The target is a HIT domain-containing protein from Pseudomonadota.

Target sequence: MFQLHPQLSRDCFAVTSMPLSDLLLMNDAQFPWLILVPRVEEAREIIDLSFSEQQTLWRESAWVSEILRDDFKAHKLNVAALGNHVPQLHLHHIARQTTDAAWPDPVWGRVQPLAYTKAQAQQRVDFVAQAINEKIRSL

Starting antibody Fv, with heavy (HC) and light (LC) chains each numbered sequentially: VH: QVQLVQSGAEVKKPGASVKVSCKAFGYRFALFDIHWVRQAPGQGLEWVGWIHPNMGETNYAQKFQGRVTMTRDTSISTAYMELSRLRSDDTAVYYCARSLDPDTPFDIWGQGTMVTVSS VL: DIQMTQSPSSVSASVGDRVTIACRASESVDGDLNWYQQRPGKAPQLLIYAANNLRSGVPSRFSGSGSGTDFTLTINSLQPEDFATYYCQQNYTFSVTFGGGTKLEIK

Folding the sequences together gives this model.
Amino acid sequence: MFQLHPQLSRDCFAVTSMPLSDLLLMNDAQFPWLILVPRVEEAREIIDLSFSEQQTLWRESAWVSEILRDDFKAHKLNVAALGNHVPQLHLHHIARQTTDAAWPDPVWGRVQPLAYTKAQAQQRVDFVAQAINEKIRSL
Amino acid sequence: QVQLVQSGAEVKKPGASVKVSCKAFGYRFALFDIHWVRQAPGQGLEWVGWIHPNMGETNYAQKFQGRVTMTRDTSISTAYMELSRLRSDDTAVYYCARSLDPDTPFDIWGQGTMVTVSS
Amino acid sequence: DIQMTQSPSSVSASVGDRVTIACRASESVDGDLNWYQQRPGKAPQLLIYAANNLRSGVPSRFSGSGSGTDFTLTINSLQPEDFATYYCQQNYTFSVTFGGGTKLEIK
């Protein structure tokens, strides 16, 4: 049975569910940072997914990327699957700005996380969830 | 559509226990917190506690410590609140409610479950 | 625990009126103050969060203000569907507490 890794649950807010994946918001207010977690038991790598599941994942990634590019006005997107600490397959999507706290470096291990305030978390979760649900409905 | 649906009304004798269920629809049950709030007839809202469904962590209001147990079954997206050694002043509507974290607003509420304790 | 005091306990008003409800915390809760609306026989619903943020779908005639210990909920141009009881809630701590409620009755 699929269960979200406890570390992801601790570090992130749940946003919404998508056809294959759970969508999470990383609790670091310095970056608009969304994570897709395919609900596939024991998946560690993208190639553990079936071809159909991989196609679904890329559609979901495209929706998340459009939101980060268009609504969060990203200068650049960083998209990565890094699983050394959390081996459960999860795909990061991060909106980068030339003025952000880690530019031009990757965000991992560069700066201390800055937690969202309660209001900021609620507002961002509500905004992203609504935007994703509109994309799903337009299918 | 996102909603919480609770079990039906209960009538109990003093000294008994009651277990109220709260089933989640339209969202990933394991990823959000569930709070329990009660309201005695004609009275205000009283927080009972919360559960984190993913790992089952709980926190109870001091008034209910030792009498309340909150559990969940993630396979059927259902949270439970059990209140033991019932007294007549436990008569209330019991609500479940969802939040992002224990200290964030309650954005979705169940319809409520009336528990009547008659002496 | 942080005690939340609402005033008045009830208010009667006419459609079109402006109504203000006060909520006071026993100690500072910064801006971590929410408002819920409960219509008779229904569950509460989140109306305003973090003192002054309207929940999506809440009419703009509702507004919230305040910080620290003193907060207000204002309804401009009261409508018949606004007949309800209103509760404030602090979520500054993990042990949330509610105000005693304010019943709004339409004359």

All structures and effects described here are predictions from a model, and none has been checked by experiment.

## Variant 1: HC D103→I/P105→I

In CDR-H3 of the starting design, HC D103 forms a salt bridge with target K118, and HC P105 grazes target Q122. Replacing both with isoleucine is expected to enhance affinity, and the pair is carried forward.

HC I103 lies against target F13, K118, A121 and Q122, while HC I105 meets Q122. HC L100 trades target Q122 for A14, and the contacts of HC S75 with target M1 and HC D101 with target F13 lapse. Nonpolar coverage of this helix and strand probably outweighs the salt bridge, though neither mutation can be credited alone.

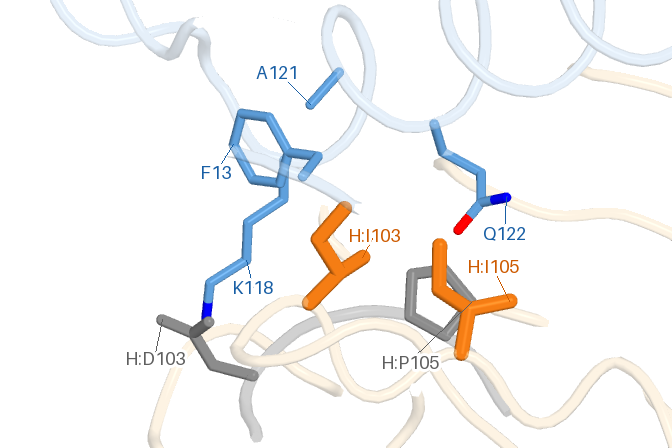
HC D103→I/P105→I near target F13, K118, A121 and Q122, with old side chains gray, new ones orange and target residues blue. Throughout, dashed lines are the polar contacts of just the one model drawn; the text follows the consensus of the predictions, so the two can differ.

## Variant 2: HC L100→K

Lysine replaces HC L100, a CDR-H3 residue resting on target A14 and V125. The mutation is predicted to be very harmful and is dropped. The complex cannot be modelled reliably, so new contacts are unknown, but burying a charge between two nonpolar side chains is a likely cost.

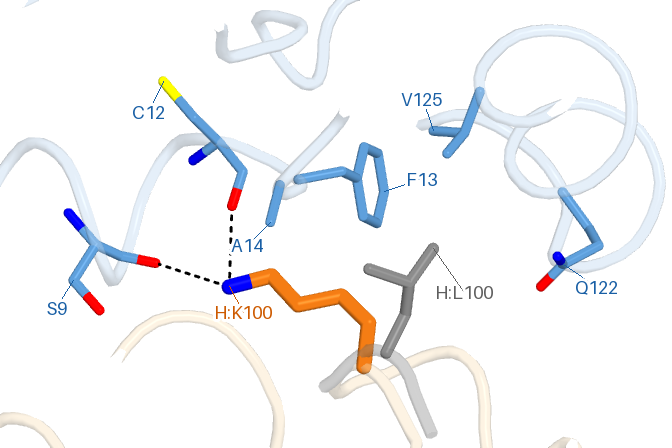
HC L100→K among target S9, C12, F13, A14, Q122 and V125.

## Variant 3: HC L31→Y

HC L31 in CDR-H1 fits against target L4, A14 and D22. Tyrosine here is computed to be strongly unfavorable, so leucine stays. No dependable binding arrangement emerges. The space may suit a compact aliphatic group and be too tight for a rigid phenol ring.

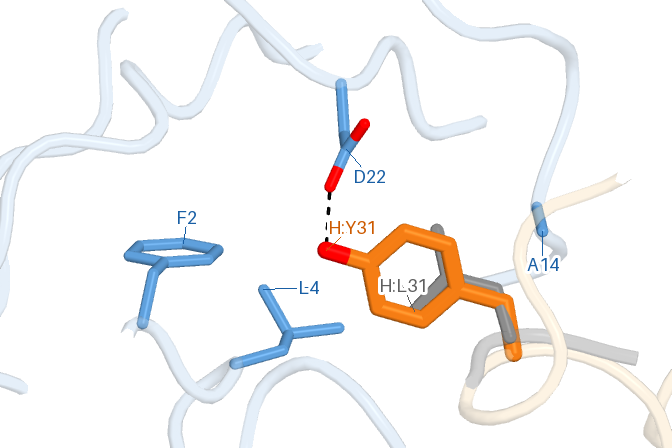
HC L31→Y beside target F2, L4, A14 and D22.

## Variant 4: LC N91→D

LC N91 in CDR-L3 hydrogen-bonds through its backbone to target K118. Changing it to aspartate is expected to reduce affinity, and the mutation is not kept.

LC D91 retains that bond and adds a salt bridge to the same lysine. LC D32 also gains contact with target K118, and HC P102 with target F13. However, HC L100 leaves target V125 and HC I105 leaves target Q122, which suggests that an extra charge pair does not repay looser packing along the helix.

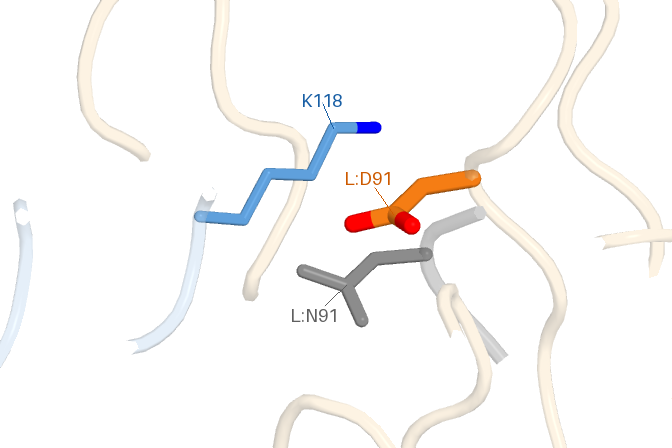
LC N91→D next to target K118.

## Variant 5: HC D101→Y/T104→Y

Two CDR-H3 residues become tyrosine: HC D101, which only brushes target F13, and HC T104, which has no lasting target contact. The pair is predicted to be helpful and gives the best design so far.

The contacts do not explain the gain, since neither tyrosine touches more than its predecessor. Removal of a charge or a change in the loop's preferred shape could contribute.

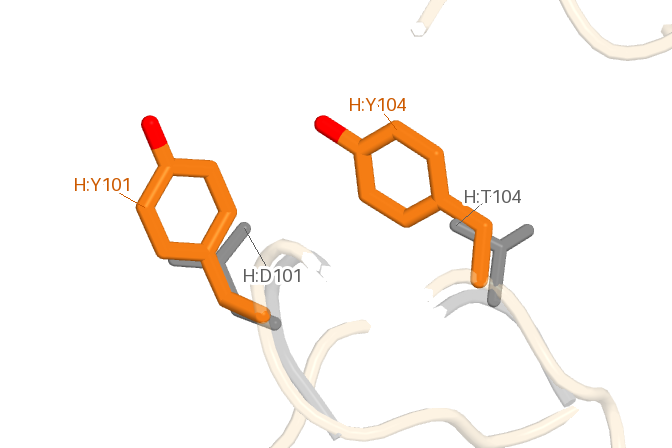
HC D101→Y/T104→Y, with no target residue near enough to be drawn.

## Variant 6: LC T93→P

Proline replaces LC T93, a CDR-L3 residue in marginal contact with target K118. This is computed to be highly unfavorable, and threonine is retained. The variant cannot be placed on the target with confidence. Neighboring LC N91 and LC Y92 both hold target K118 through backbone hydrogen bonds, and proline may distort the loop that positions them.

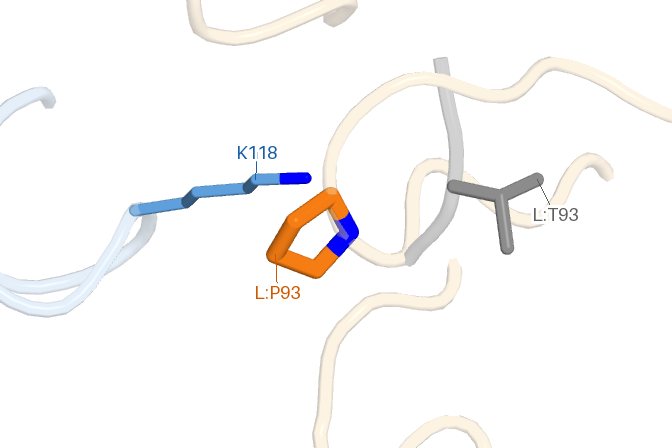
LC T93→P near target K118, with the variant superimposed on the earlier design's pose.

## Variant 7: HC N54→D

In CDR-H2, HC N54 hydrogen-bonds to the backbone of target L4 and, through its own backbone, to target Q3. Aspartate is expected to reduce affinity sharply and is rejected.

No reliable complex is obtained. Aspartate is almost the same shape as asparagine, but its side chain is charged and cannot donate a hydrogen bond, so this site probably prefers the neutral amide.

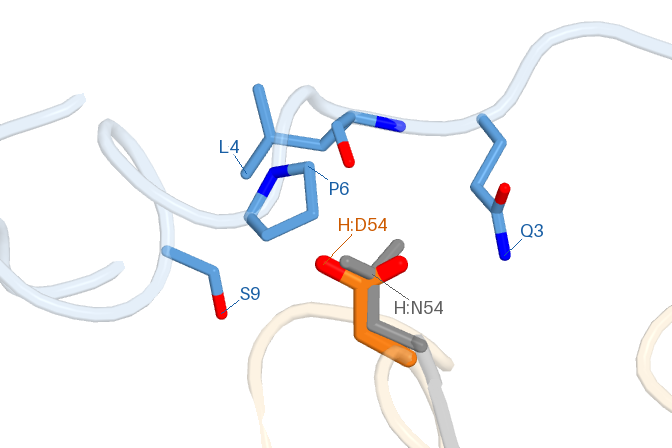
HC N54→D overlaid on the earlier design's pose, with target Q3, L4, P6 and S9.

## Variant 8: HC P102→Q

HC P102 in CDR-H3 makes only glancing contact with target F13 and K118. Glutamine at this position is computed to be strongly favorable and joins the best design so far.

HC Q102 itself merely skims target K118, and the main changes occur elsewhere. HC Y101 now reaches target R10, HC M55 reaches target S9, and HC L100 exchanges target A14 for Q122. Removing proline's backbone restraint plausibly lets the surrounding residues settle more closely.

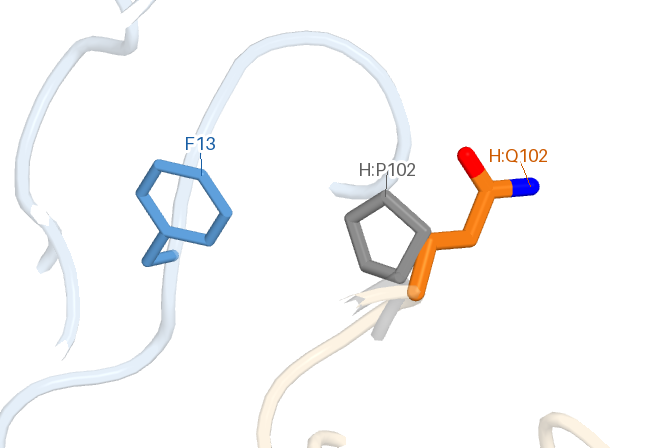
HC P102→Q with target F13.

## Variant 9: HC N54→E

Glutamate replaces HC N54, the hydrogen-bonding partner of target Q3 and L4. The mutation is predicted to be harmful and is set aside.

HC E54 still bonds to the backbone of target L4, but only leans against target Q3, and HC M55 loses target P6. As with aspartate, an acid seems a poor substitute for the amide, and the added length may also displace its neighbor.

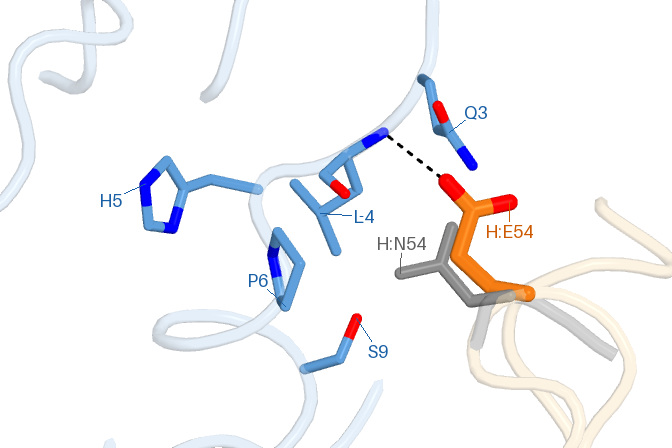
HC N54→E alongside target Q3, L4, H5, P6 and S9.

## Variant 10: HC I103→W

HC I103 sits against target F13 and K118 in the best design so far. Enlarging it to tryptophan is expected to reduce affinity greatly, so isoleucine remains.

HC W103 keeps both partners, adds target T117 and A121, and hydrogen-bonds to the backbone of target K118. LC D32 gains a salt bridge with that lysine. Yet HC L100 loses target V125 and HC I105 loses target Q122, as in variant 4. The bulky ring may make its own contacts by lifting the rest of CDR-H3 off the helix.

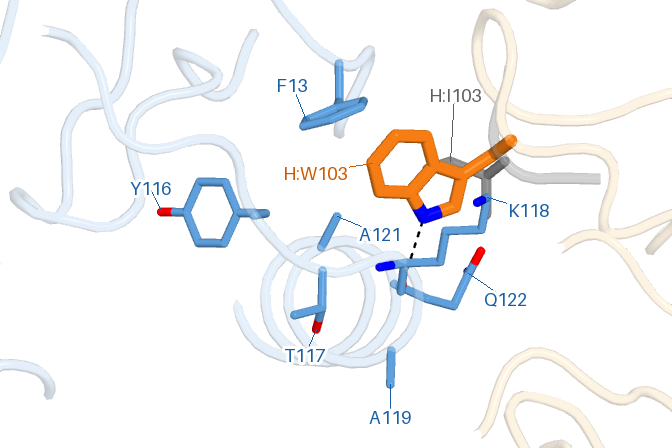
HC I103→W amid target residues including F13, T117, K118, A121 and Q122.

## Variant 11: HC H52→L/N54→Y

This variant alters HC H52, which lightly touches target S9, together with HC N54, which bonds to target Q3 and L4. The combination is computed to be very unfavorable and is discarded.

HC L52 has no persistent target contact. HC Y54 retains a bond to the backbone of target L4 and lies across L4 and P6, but the bond to target Q3 is gone. HC L31 also loses target D22, and HC M55 loses target S9. Crowding by the ring is one possible cause, although the two effects cannot be separated.

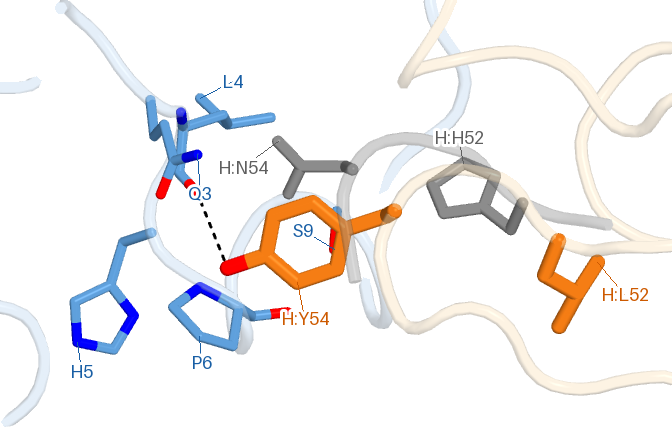
HC H52→L/N54→Y facing target Q3, L4, H5, P6 and S9.

## Variant 12: HC M55→L

HC M55 in CDR-H2 covers P6, S9 and R10 on a target helix. Leucine is predicted to be helpful here and is adopted.

HC L55 touches the same residues, so contacts alone do not account for the improvement. Being less flexible than methionine, leucine may give up less freedom on occupying the same surface.

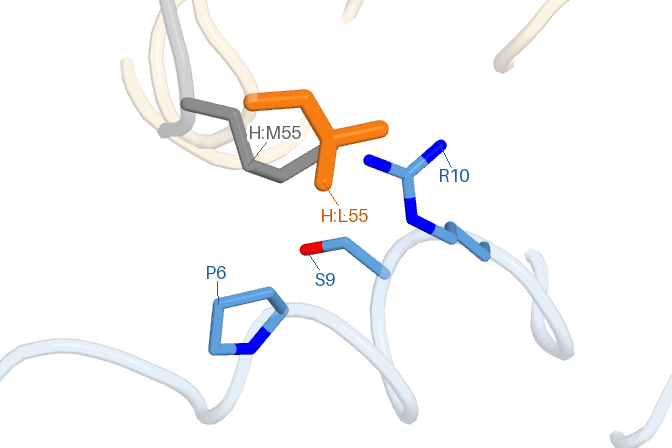
HC M55→L against target P6, S9 and R10.

## Variant 13: HC L31→K/N54→I

Lysine replaces HC L31, which contacts target L4, A14 and D22. Isoleucine replaces HC N54, which by now hydrogen-bonds to target Q3, S9 and the L4 backbone. Together they are expected to reduce affinity severely, and neither is kept.

The model yields no trustworthy placement. Lysine brings charge into a partly nonpolar site, even with target D22 nearby, and isoleucine's side chain cannot hydrogen-bond. Either or both could be responsible.

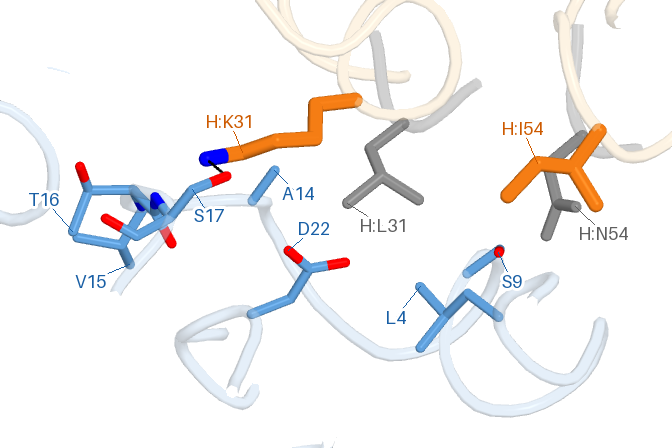
HC L31→K/N54→I with target residues including L4, S9, A14 and D22.

## Variant 14: HC E57→R/Y104→R

HC E57 in CDR-H2 forms a salt bridge with target R10, while HC Y104 scarcely reaches target K118. Converting both to arginine is predicted to be highly harmful, leaving the best design so far unchanged.

Neither arginine finds a stable target partner, and the antibody shifts position. LC N53 stops packing against target Q123, and LC Y92 loses its backbone bond to target K118. Added positive charge near two basic target residues is a plausible cause.

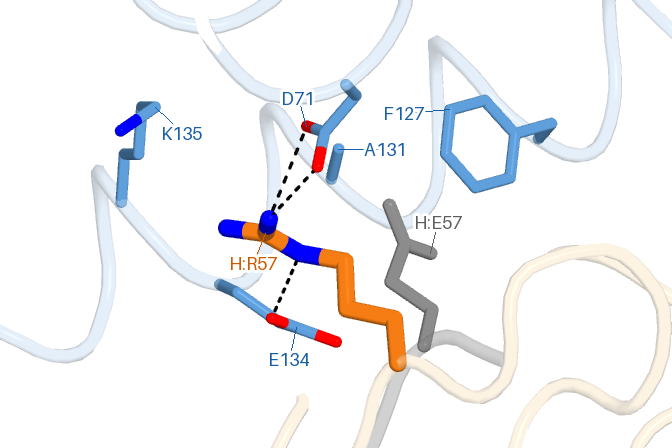
HC E57→R with the old binder laid onto the new pose, showing target D71, F127, A131, E134 and K135.

## Variant 15: HC E57→R

Here only HC E57, the partner of target R10, becomes arginine. The mutation is computed to be unfavorable, and glutamate is retained.

The salt bridge disappears and HC R57 makes no sustained contact, consistent with repulsion by target R10. The penalty is smaller than in variant 14, suggesting that HC Y104→R adds to the damage there.

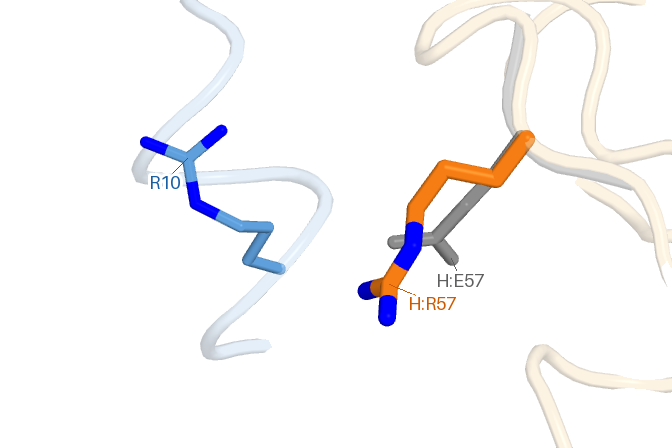
HC E57→R and target R10.

## Variant 16: HC L100→W

HC L100 now nestles against target F13, Q122 and V125. Tryptophan in its place is expected to reduce affinity and is not carried forward.

HC W100 keeps target Q122 and V125 and adds a hydrogen bond to the backbone of target A14, but loses target F13. Taken with the lysine variant, this points to a site suited to a medium-sized nonpolar side chain.

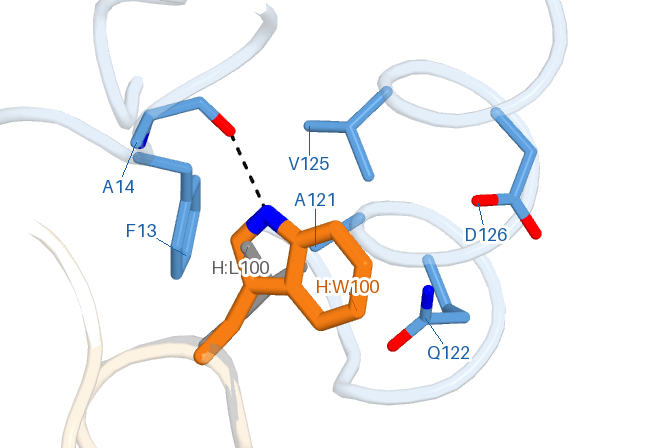
HC L100→W surrounded by target F13, A14, A121, Q122, V125 and D126.

## Overall best design

Variant 12 is the best overall, carrying HC M55→L/D101→Y/P102→Q/D103→I/T104→Y/P105→I with an unchanged LC. Its interface is modelled with confidence, and the mutations together are expected to enhance affinity greatly over the start.

Final sequence: VH: QVQLVQSGAEVKKPGASVKVSCKAFGYRFALFDIHWVRQAPGQGLEWVGWIHPNLGETNYAQKFQGRVTMTRDTSISTAYMELSRLRSDDTAVYYCARSLYQIYIFDIWGQGTMVTVSS VL: DIQMTQSPSSVSASVGDRVTIACRASESVDGDLNWYQQRPGKAPQLLIYAANNLRSGVPSRFSGSGSGTDFTLTINSLQPEDFATYYCQQNYTFSVTFGGGTKLEIK

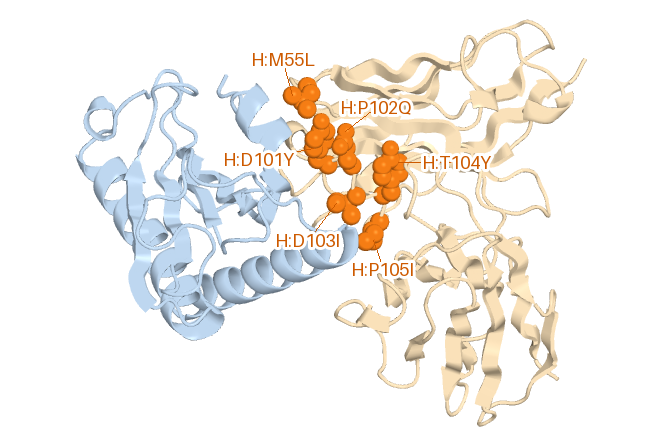
The whole final complex, with the target pale blue, the binder pale orange and side chains that differ from the start as orange spheres.

## What the predictions favor

The predictions favor medium-sized aliphatic side chains at the main packing sites. HC L100, I103 and I105 cover target F13 and the helix bearing K118, Q122 and V125. HC L31 fits against target L4, A14 and D22, and HC L55 against target P6, S9 and R10. Within CDR-H3, glutamine is preferred to proline at HC 102, and tyrosines at HC 101 and 104 are favored as a pair.

The favored polar residues are asparagine at HC 54, bonding to target Q3, L4 and S9, and glutamate at HC 57, opposite target R10. The backbones of LC N91 and Y92 hold target K118. HC R28 pairs with target D22, and LC Y49 and N53 meet target Q123, although no variant tests these last positions.

The changes to avoid are large rings at HC 31, 100 or 103, lysine at HC 100, acids at HC 54 or LC 91, positive charge facing target R10, and proline at LC 93. In these models, an added hydrogen bond or salt bridge does not pay when it comes with a loss of CDR-H3 packing.